# Editing a minibinder against a Pseudonocardia ACT domain-containing protein

Target, an ACT domain-containing protein from Pseudonocardia: MNAPTAERTRPGSDPTEHGHVVSLLLTDADDGLYKVLTTLRSRRWKVRSLRVDMSGEIGRVDLVVTRDGRDADLLLEQMRRVVPVVRADLC

Starting binder: QKLKFILDMGDKPDGTLNFKMASKDKEKIKKFVLVLLEMALDDEKLAKKYAKEINKEIDKYPGVKLIINITLKGGIIVIEVDVEPYDPDNN

The predicted pose of the binder on its target:
Amino acid sequence: MNAPTAERTRPGSDPTEHGHVVSLLLTDADDGLYKVLTTLRSRRWKVRSLRVDMSGEIGRVDLVVTRDGRDADLLLEQMRRVVPVVRADLC
Amino acid sequence: QKLKFILDMGDKPDGTLNFKMASKDKEKIKKFVLVLLEMALDDEKLAKKYAKEINKEIDKYPGVKLIINITLKGGIIVIEVDVEPYDPDNN
């Protein structure tokens, strides 16, 4: 980037503009999904969108949370500390 | 069997939640239902109330395929639940 890109492209509905978009892979060992959800609540992340598929041995959670002035790296760090979370990626 | 609940939750931000699972382990499913409702409603007493209604449908079958969709828009929460029998041994 050669210039300060204060407002580059603003399509009317960029999802990341309104929140952090995160994808998780987790085992269901030790109630993995339960721990993810309770961690989000205890750390006061307001979930705007949640998609959960626990049909297989590895669960997938896609979530969007309100930024609330906090960095995406903080969210990723908090999710990765949940033992059954084997992967957490910012989208 | 389809259940639909409509609630006026007032001053709550918009959001969505989609959950699916198919299992014979009904206690695990019930645990997820409660946590998802607690997160969506942010009201433990109300979450337990609707979890009880959903659990009645889950208990009708030895295993279930469960789909939950929750939409909050303009302070109105719509909870849609689809409970179907699930028998992986008799597909």

Every structure and every effect on binding described here comes from computation, not from experiment.

## Round 1

Problem: The starting binder is our first reference. What happens if we edit its phenylalanine 19 to leucine and glutamate 38 to tryptophan?

Solution: The variant is predicted to bind far more weakly. Phe19 originally rests against target Leu33 and Val52, while Glu38 grazes target Arg41. The variant cannot be placed reliably, so contacts cannot explain the loss.

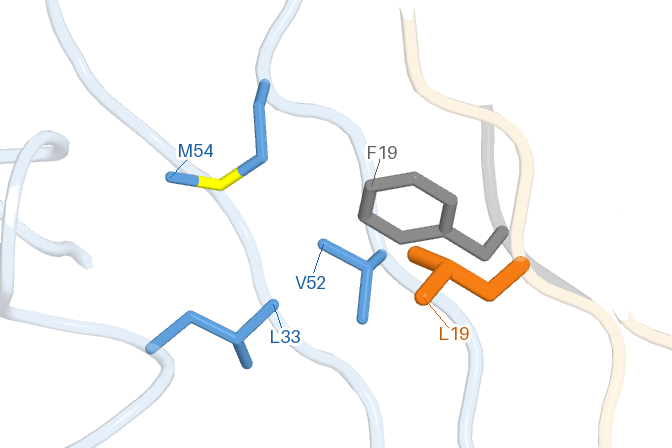
Phenylalanine 19 to leucine, with the old side chain gray, the new one orange, and target Leu33, Val52 and Met54 blue. Dashes in these pictures mark polar contacts in a single prediction; the text counts only contacts that most of the models share.

## Round 2

Problem: What about shortening glutamate 38 to aspartate?

Solution: Predicted binding is about the same, and the reference stays. Asp38 turns a glancing contact with target Arg41 into a salt bridge, while binder Lys20 stops packing against target Asp53.

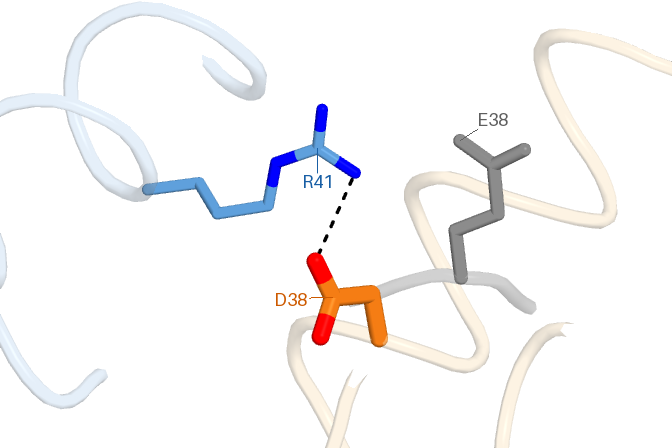
Glutamate 38 to aspartate, beside target Arg41.

## Round 3

Problem: How does threonine 16 to glutamine fare, in the binder's second strand?

Solution: It is predicted to bind more weakly. Thr16 pairs backbones with target Arg48 and Leu50 and hydrogen-bonds to target Ser49. Gln16 loses the Arg48 bond, and binder Lys20 loses its salt bridge to target Asp53. Threonine's preference for strands may help hold the pairing.

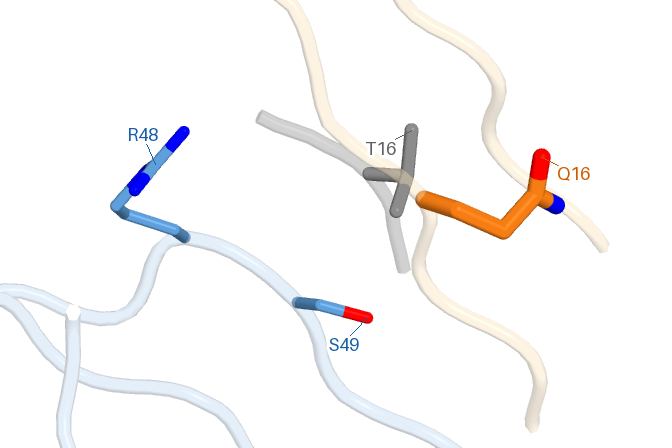
Threonine 16 to glutamine, near target Arg48 and Ser49.

## Round 4

Problem: Suppose we combine leucine 17 to isoleucine, in that strand, with methionine 39 to isoleucine, in the first helix?

Solution: This design is predicted to bind more tightly and becomes the reference. Position 17 still meets target Leu50, and position 39 target Leu37 and Val47. Binder Lys28 switches its salt bridge from target Asp28 to Asp30, which binder Phe32 now touches too. The branched side chains may seat the binder differently, though neither edit is isolated.

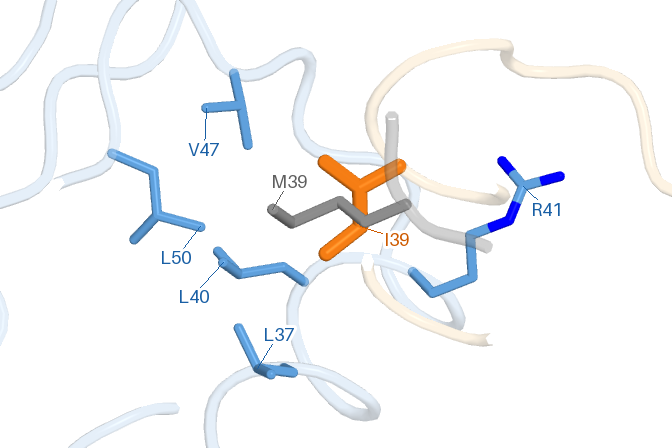
Methionine 39 to isoleucine, among target Leu37, Leu40, Arg41, Val47 and Leu50.

## Round 5

Problem: What follows from isoleucine 17 to leucine, phenylalanine 19 to isoleucine, isoleucine 39 to methionine and isoleucine 54 to phenylalanine?

Solution: Much weaker binding is predicted, with no dependable arrangement of the complex. Two edits undo round 4, one alters the side chain facing target Leu33 and Val52, and one enlarges a second-helix residue without steady target contact. Their effects cannot be separated.

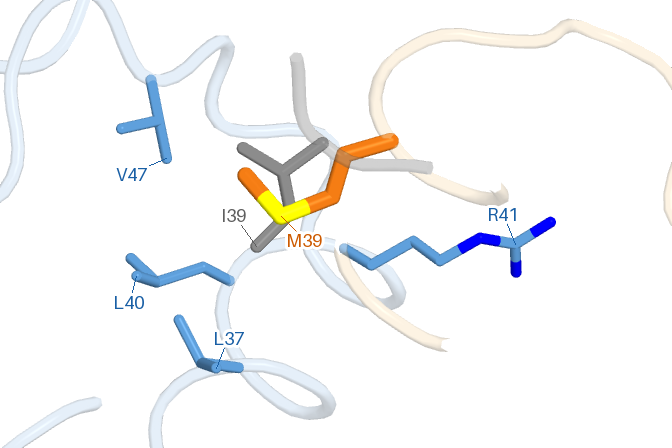
Isoleucine 39 to methionine, near target Leu37, Leu40, Arg41 and Val47.

## Round 6

Problem: How does the first helix take phenylalanine 32 to valine with isoleucine 39 to glutamate?

Solution: The prediction hardly moves, so the reference holds. Val32 keeps target Asp30 but loses Leu33 and Tyr34. Glu39 keeps target Leu37 and trades Val47 for a salt bridge to Arg41. Charge pairing may offset the lost packing.

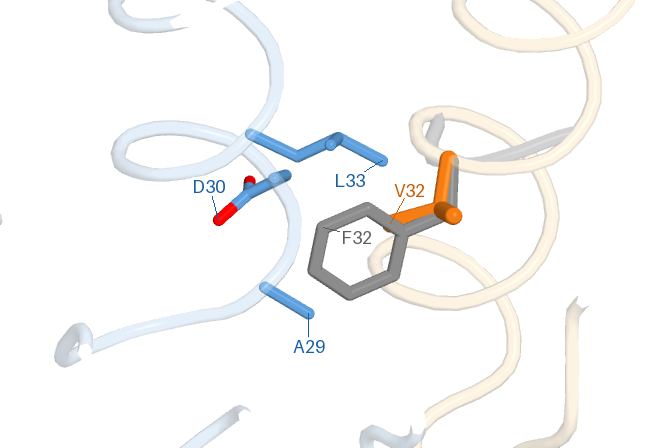
Phenylalanine 32 to valine near target Ala29, Asp30 and Leu33, with the old binder overlaid on the new pose.

## Round 7

Problem: What do you expect from threonine 16 to valine, asparagine 18 to isoleucine, valine 35 to tryptophan and aspartate 42 to tyrosine?

Solution: The result is predicted to bind far more weakly, and its placement is uncertain. The edits remove Thr16's hydroxyl, near target Ser49, and Asp42's charge, paired with target Arg41 and Lys46. Tryptophan may also crowd Val35's place against target Tyr34, Leu37 and Thr38.

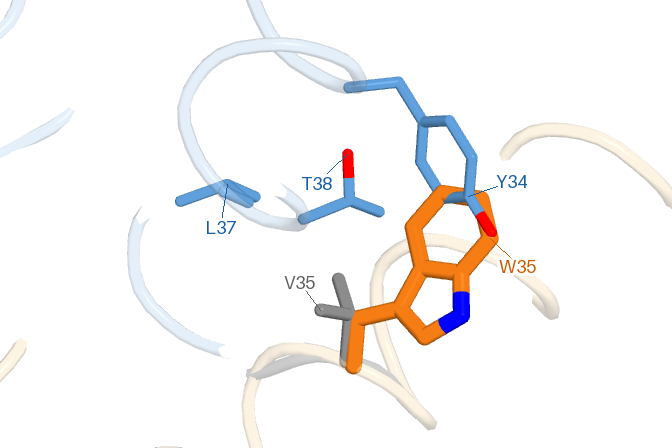
Valine 35 to tryptophan near target Tyr34, Leu37 and Thr38, with the variant overlaid on the earlier pose.

## Round 8

Problem: What does lysine 28 to histidine do in the first helix?

Solution: Binding is predicted to weaken. His28 still touches target Asp30, but the salt bridge disappears, probably because histidine is shorter and mostly neutral. Binder Asp42 also loses its bridge to target Lys46.

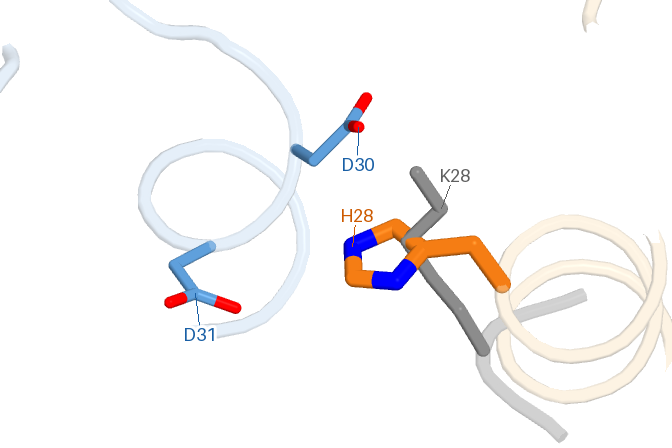
Lysine 28 to histidine, beside target Asp30 and Asp31.

## Round 9

Problem: And phenylalanine 32 to isoleucine, on its own?

Solution: This variant is predicted to bind far more tightly and is our new reference. Ile32 touches the same target residues, Asp30, Leu33 and Tyr34. Binder Met21 now reaches Asp30 and binder Ser23 hydrogen-bonds to it, although Lys28's salt bridge goes. A compact side chain that still spans this patch may let its neighbours settle closer.

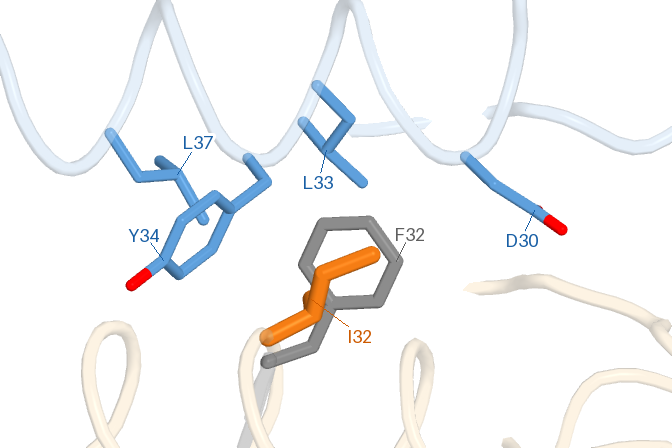
Phenylalanine 32 to isoleucine, among target Asp30, Leu33, Tyr34 and Leu37.

## Round 10

Problem: One helical turn along, what comes of valine 35 to methionine?

Solution: The prediction is weaker binding. Met35 keeps target Tyr34, Leu37 and Thr38 and adds Arg41, but binder Met21 and Ile32 both lose target Asp30. The extra length may disturb the neighbouring fit.

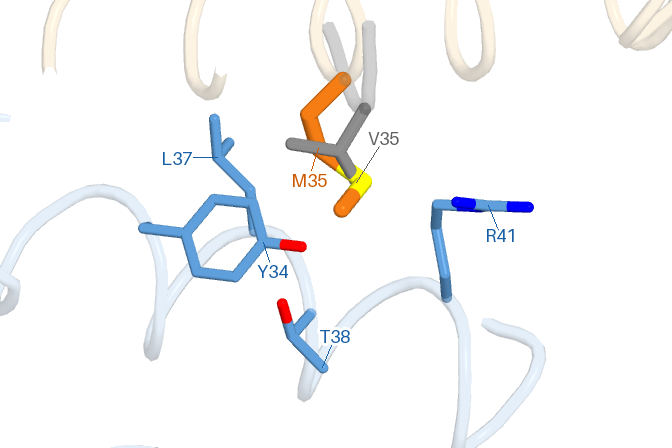
Valine 35 to methionine, against target Tyr34, Leu37, Thr38 and Arg41.

## Round 11

Problem: How about phenylalanine 19 to tyrosine with isoleucine 32 to leucine?

Solution: Together they give a design predicted to bind far more weakly. Tyr19 retains target Leu33 and Val52, but Leu32 loses target Asp30, as does binder Ser23. The added hydroxyl in a nonpolar patch, the altered branching, or both could be responsible.

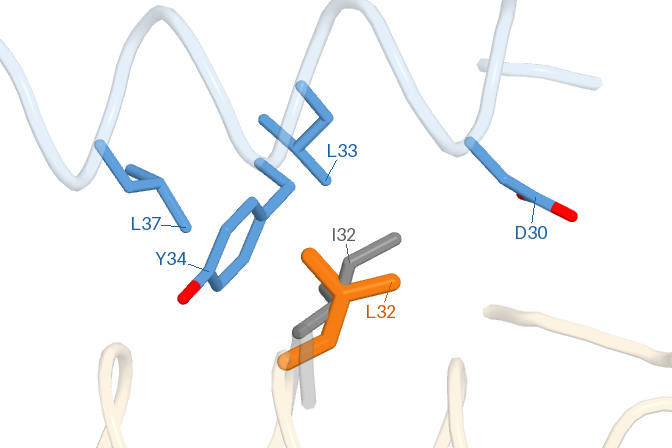
Isoleucine 32 to leucine, among target Asp30, Leu33, Tyr34 and Leu37.

## Round 12

Problem: Back on the second strand, what does lysine 20 to arginine do?

Solution: It leaves predicted binding essentially unchanged and is not kept. Arg20 adds packing against target Asp53, while the backbone bonds to target Val52 and Met54 persist. Those bonds may be this position's main contribution.

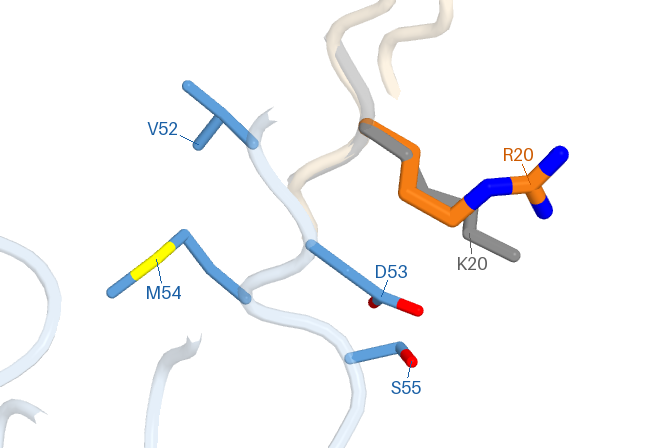
Lysine 20 to arginine, along target Val52, Asp53, Met54 and Ser55.

## Round 13

Problem: Where do asparagine 18 to tryptophan, phenylalanine 19 to leucine, threonine 71 to isoleucine and isoleucine 77 to leucine take us?

Solution: Tighter binding is predicted, and all four edits enter the reference. Trp18 keeps its backbone bonds and lies across target Arg51, Val52 and Asp53. Leu19 holds target Val52 but releases Leu33, and binder positions 71 and 77 make no lasting target contact. No single edit earns the credit, but Leu19, also present in round 1, is tolerated here.

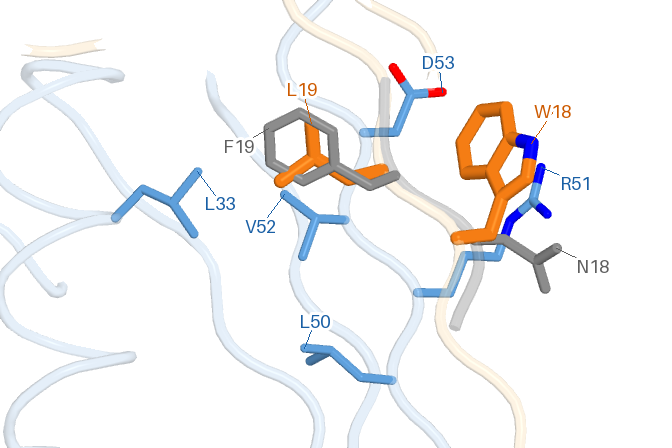
Asparagine 18 to tryptophan and phenylalanine 19 to leucine, with target Leu33 and Leu50 through Asp53.

## Round 14

Problem: What if we return tryptophan 18 to asparagine and edit isoleucine 29 to alanine?

Solution: Predicted binding stays level, and the reference keeps Trp18. Asn18 preserves the backbone bonds to target Leu50 and Val52 without the ring's packing, and position 29 has no steady target contact. The ring therefore seems dispensable.

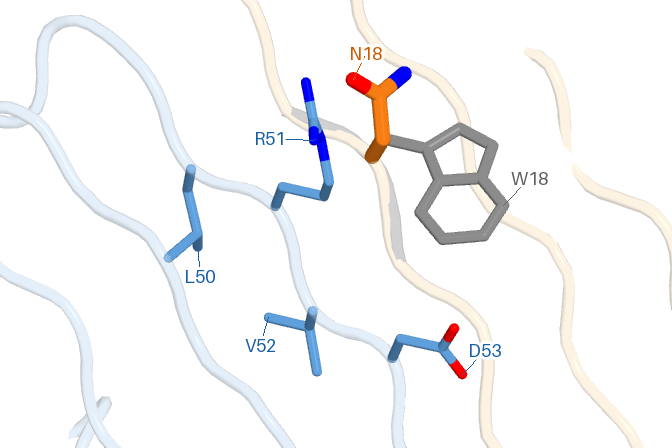
Tryptophan 18 to asparagine, along target Leu50, Arg51, Val52 and Asp53.

## Round 15

Problem: How do tryptophan 18 to glutamate, lysine 28 to leucine, lysine 31 to alanine and valine 35 to asparagine fare together?

Solution: The combination is predicted to bind more weakly. Glu18 forms a salt bridge with target Arg51, and Leu28 and Ala31 touch target Tyr34, but Asn35 loses target Tyr34 and Thr38. A polar residue may suit that spot poorly, though any of the edits could contribute.

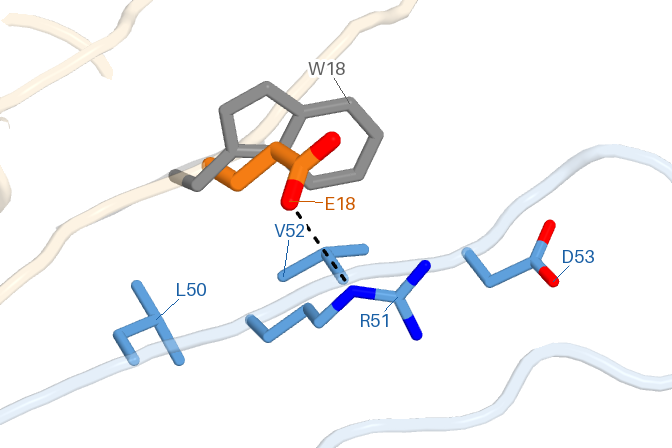
Tryptophan 18 to glutamate, along target Leu50, Arg51, Val52 and Asp53.

## Round 16

Problem: What of aspartate 14 to serine, leucine 36 to isoleucine, glutamate 38 to histidine and glutamate 44 to aspartate?

Solution: Little changes in predicted binding. Ser14 loses a hydrogen bond to target Arg48, His38 touches target Arg41 without a salt bridge, and Asp44 drops a faint contact with it. Ile36 still meets target Leu37. These polar contacts appear to matter little.

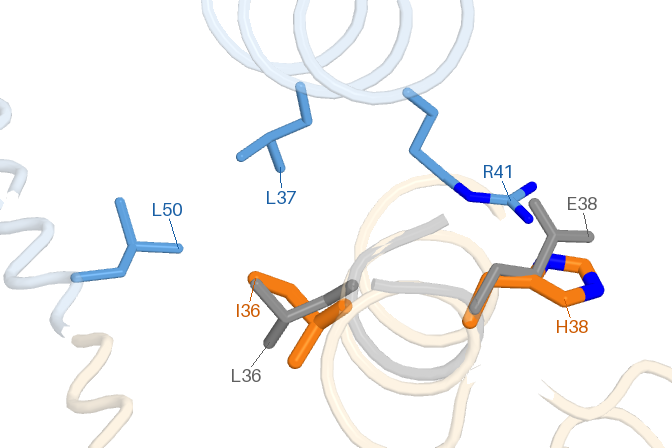
Leucine 36 to isoleucine and glutamate 38 to histidine, near target Leu37, Arg41 and Leu50.

## Round 17

Problem: At the start of the second strand, what does glycine 15 to isoleucine bring?

Solution: The variant is predicted to bind about as tightly as the reference and is set aside. Gly15 skims target Arg48, and Ile15 only brushes it and target Val47. Binder Thr16 loses its hydrogen bond to target Ser49.

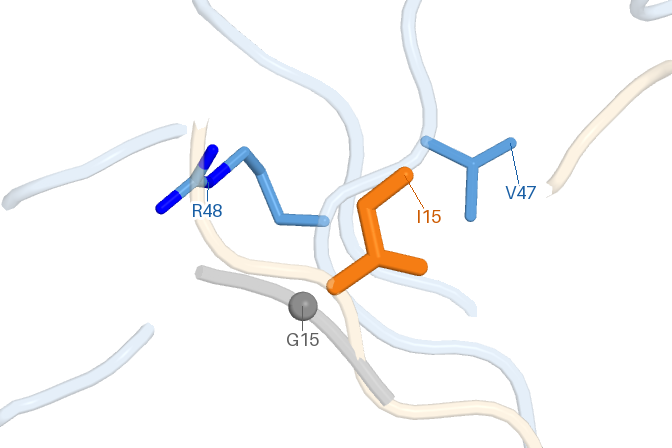
Glycine 15 to isoleucine, beside target Val47 and Arg48.

## Round 18

Problem: What if glycine 15 to isoleucine comes with leucine 34 to glutamate, aspartate 43 to asparagine and aspartate 87 to glutamate?

Solution: Again, no appreciable change is predicted. Ile15 grazes target Val47 and Arg48, and the other three positions lack steady target contacts before and after.

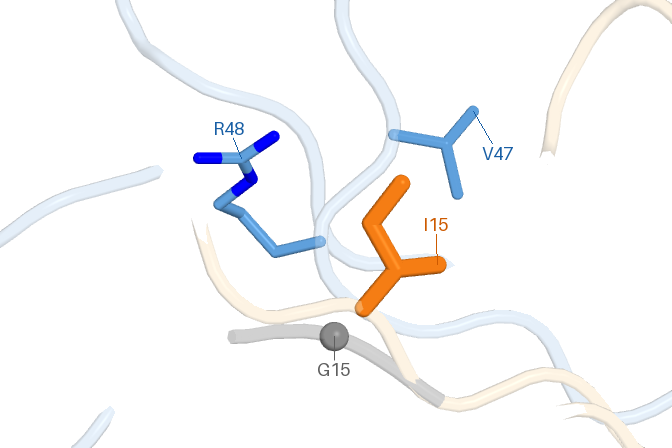
Glycine 15 to isoleucine, with target Val47 and Arg48.

## What this target wants from a binder

The best design is the reference from round 13, predicted to bind far more tightly than the start. It carries Ile17, Trp18, Leu19, Ile32, Ile39, Ile71 and Leu77.

Final binder: QKLKFILDMGDKPDGTIWLKMASKDKEKIKKIVLVLLEIALDDEKLAKKYAKEINKEIDKYPGVKLIINIILKGGILVIEVDVEPYDPDNN

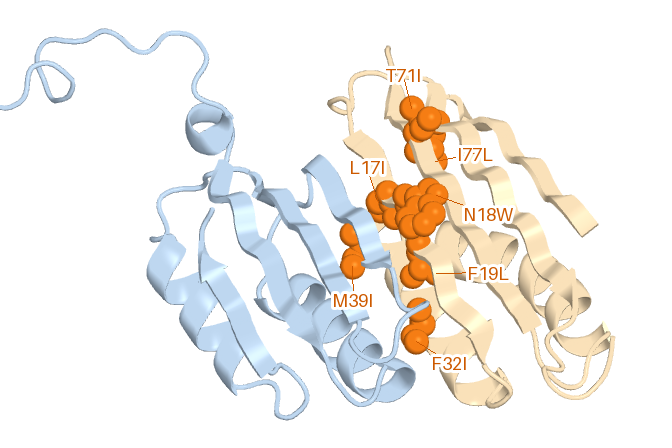
The final complex, with the target pale blue, the binder pale orange and side chains that differ from the start as orange spheres.

The predictions favor a binder strand whose positions 16, 18 and 20 pair backbones with target Arg48, Leu50, Val52 and Met54. Threonine suits position 16, nonpolar side chains suit 17 and 19, and positions 18 and 20 allow some variety.

On the binder's first helix, they favor compact, branched, nonpolar residues: Ile32 against target Asp30, Leu33 and Tyr34, Val35 against target Tyr34, Leu37 and Thr38, and Ile39 against target Leu37 and Val47. Ile32 has the clearest individual support.

They disfavor glutamine at binder position 16, histidine at 28 and methionine at 35, as well as Tyr19 combined with Leu32. Extra salt bridges to target Arg41 bring no evident predicted gain, so fit appears to matter more than added charge pairs.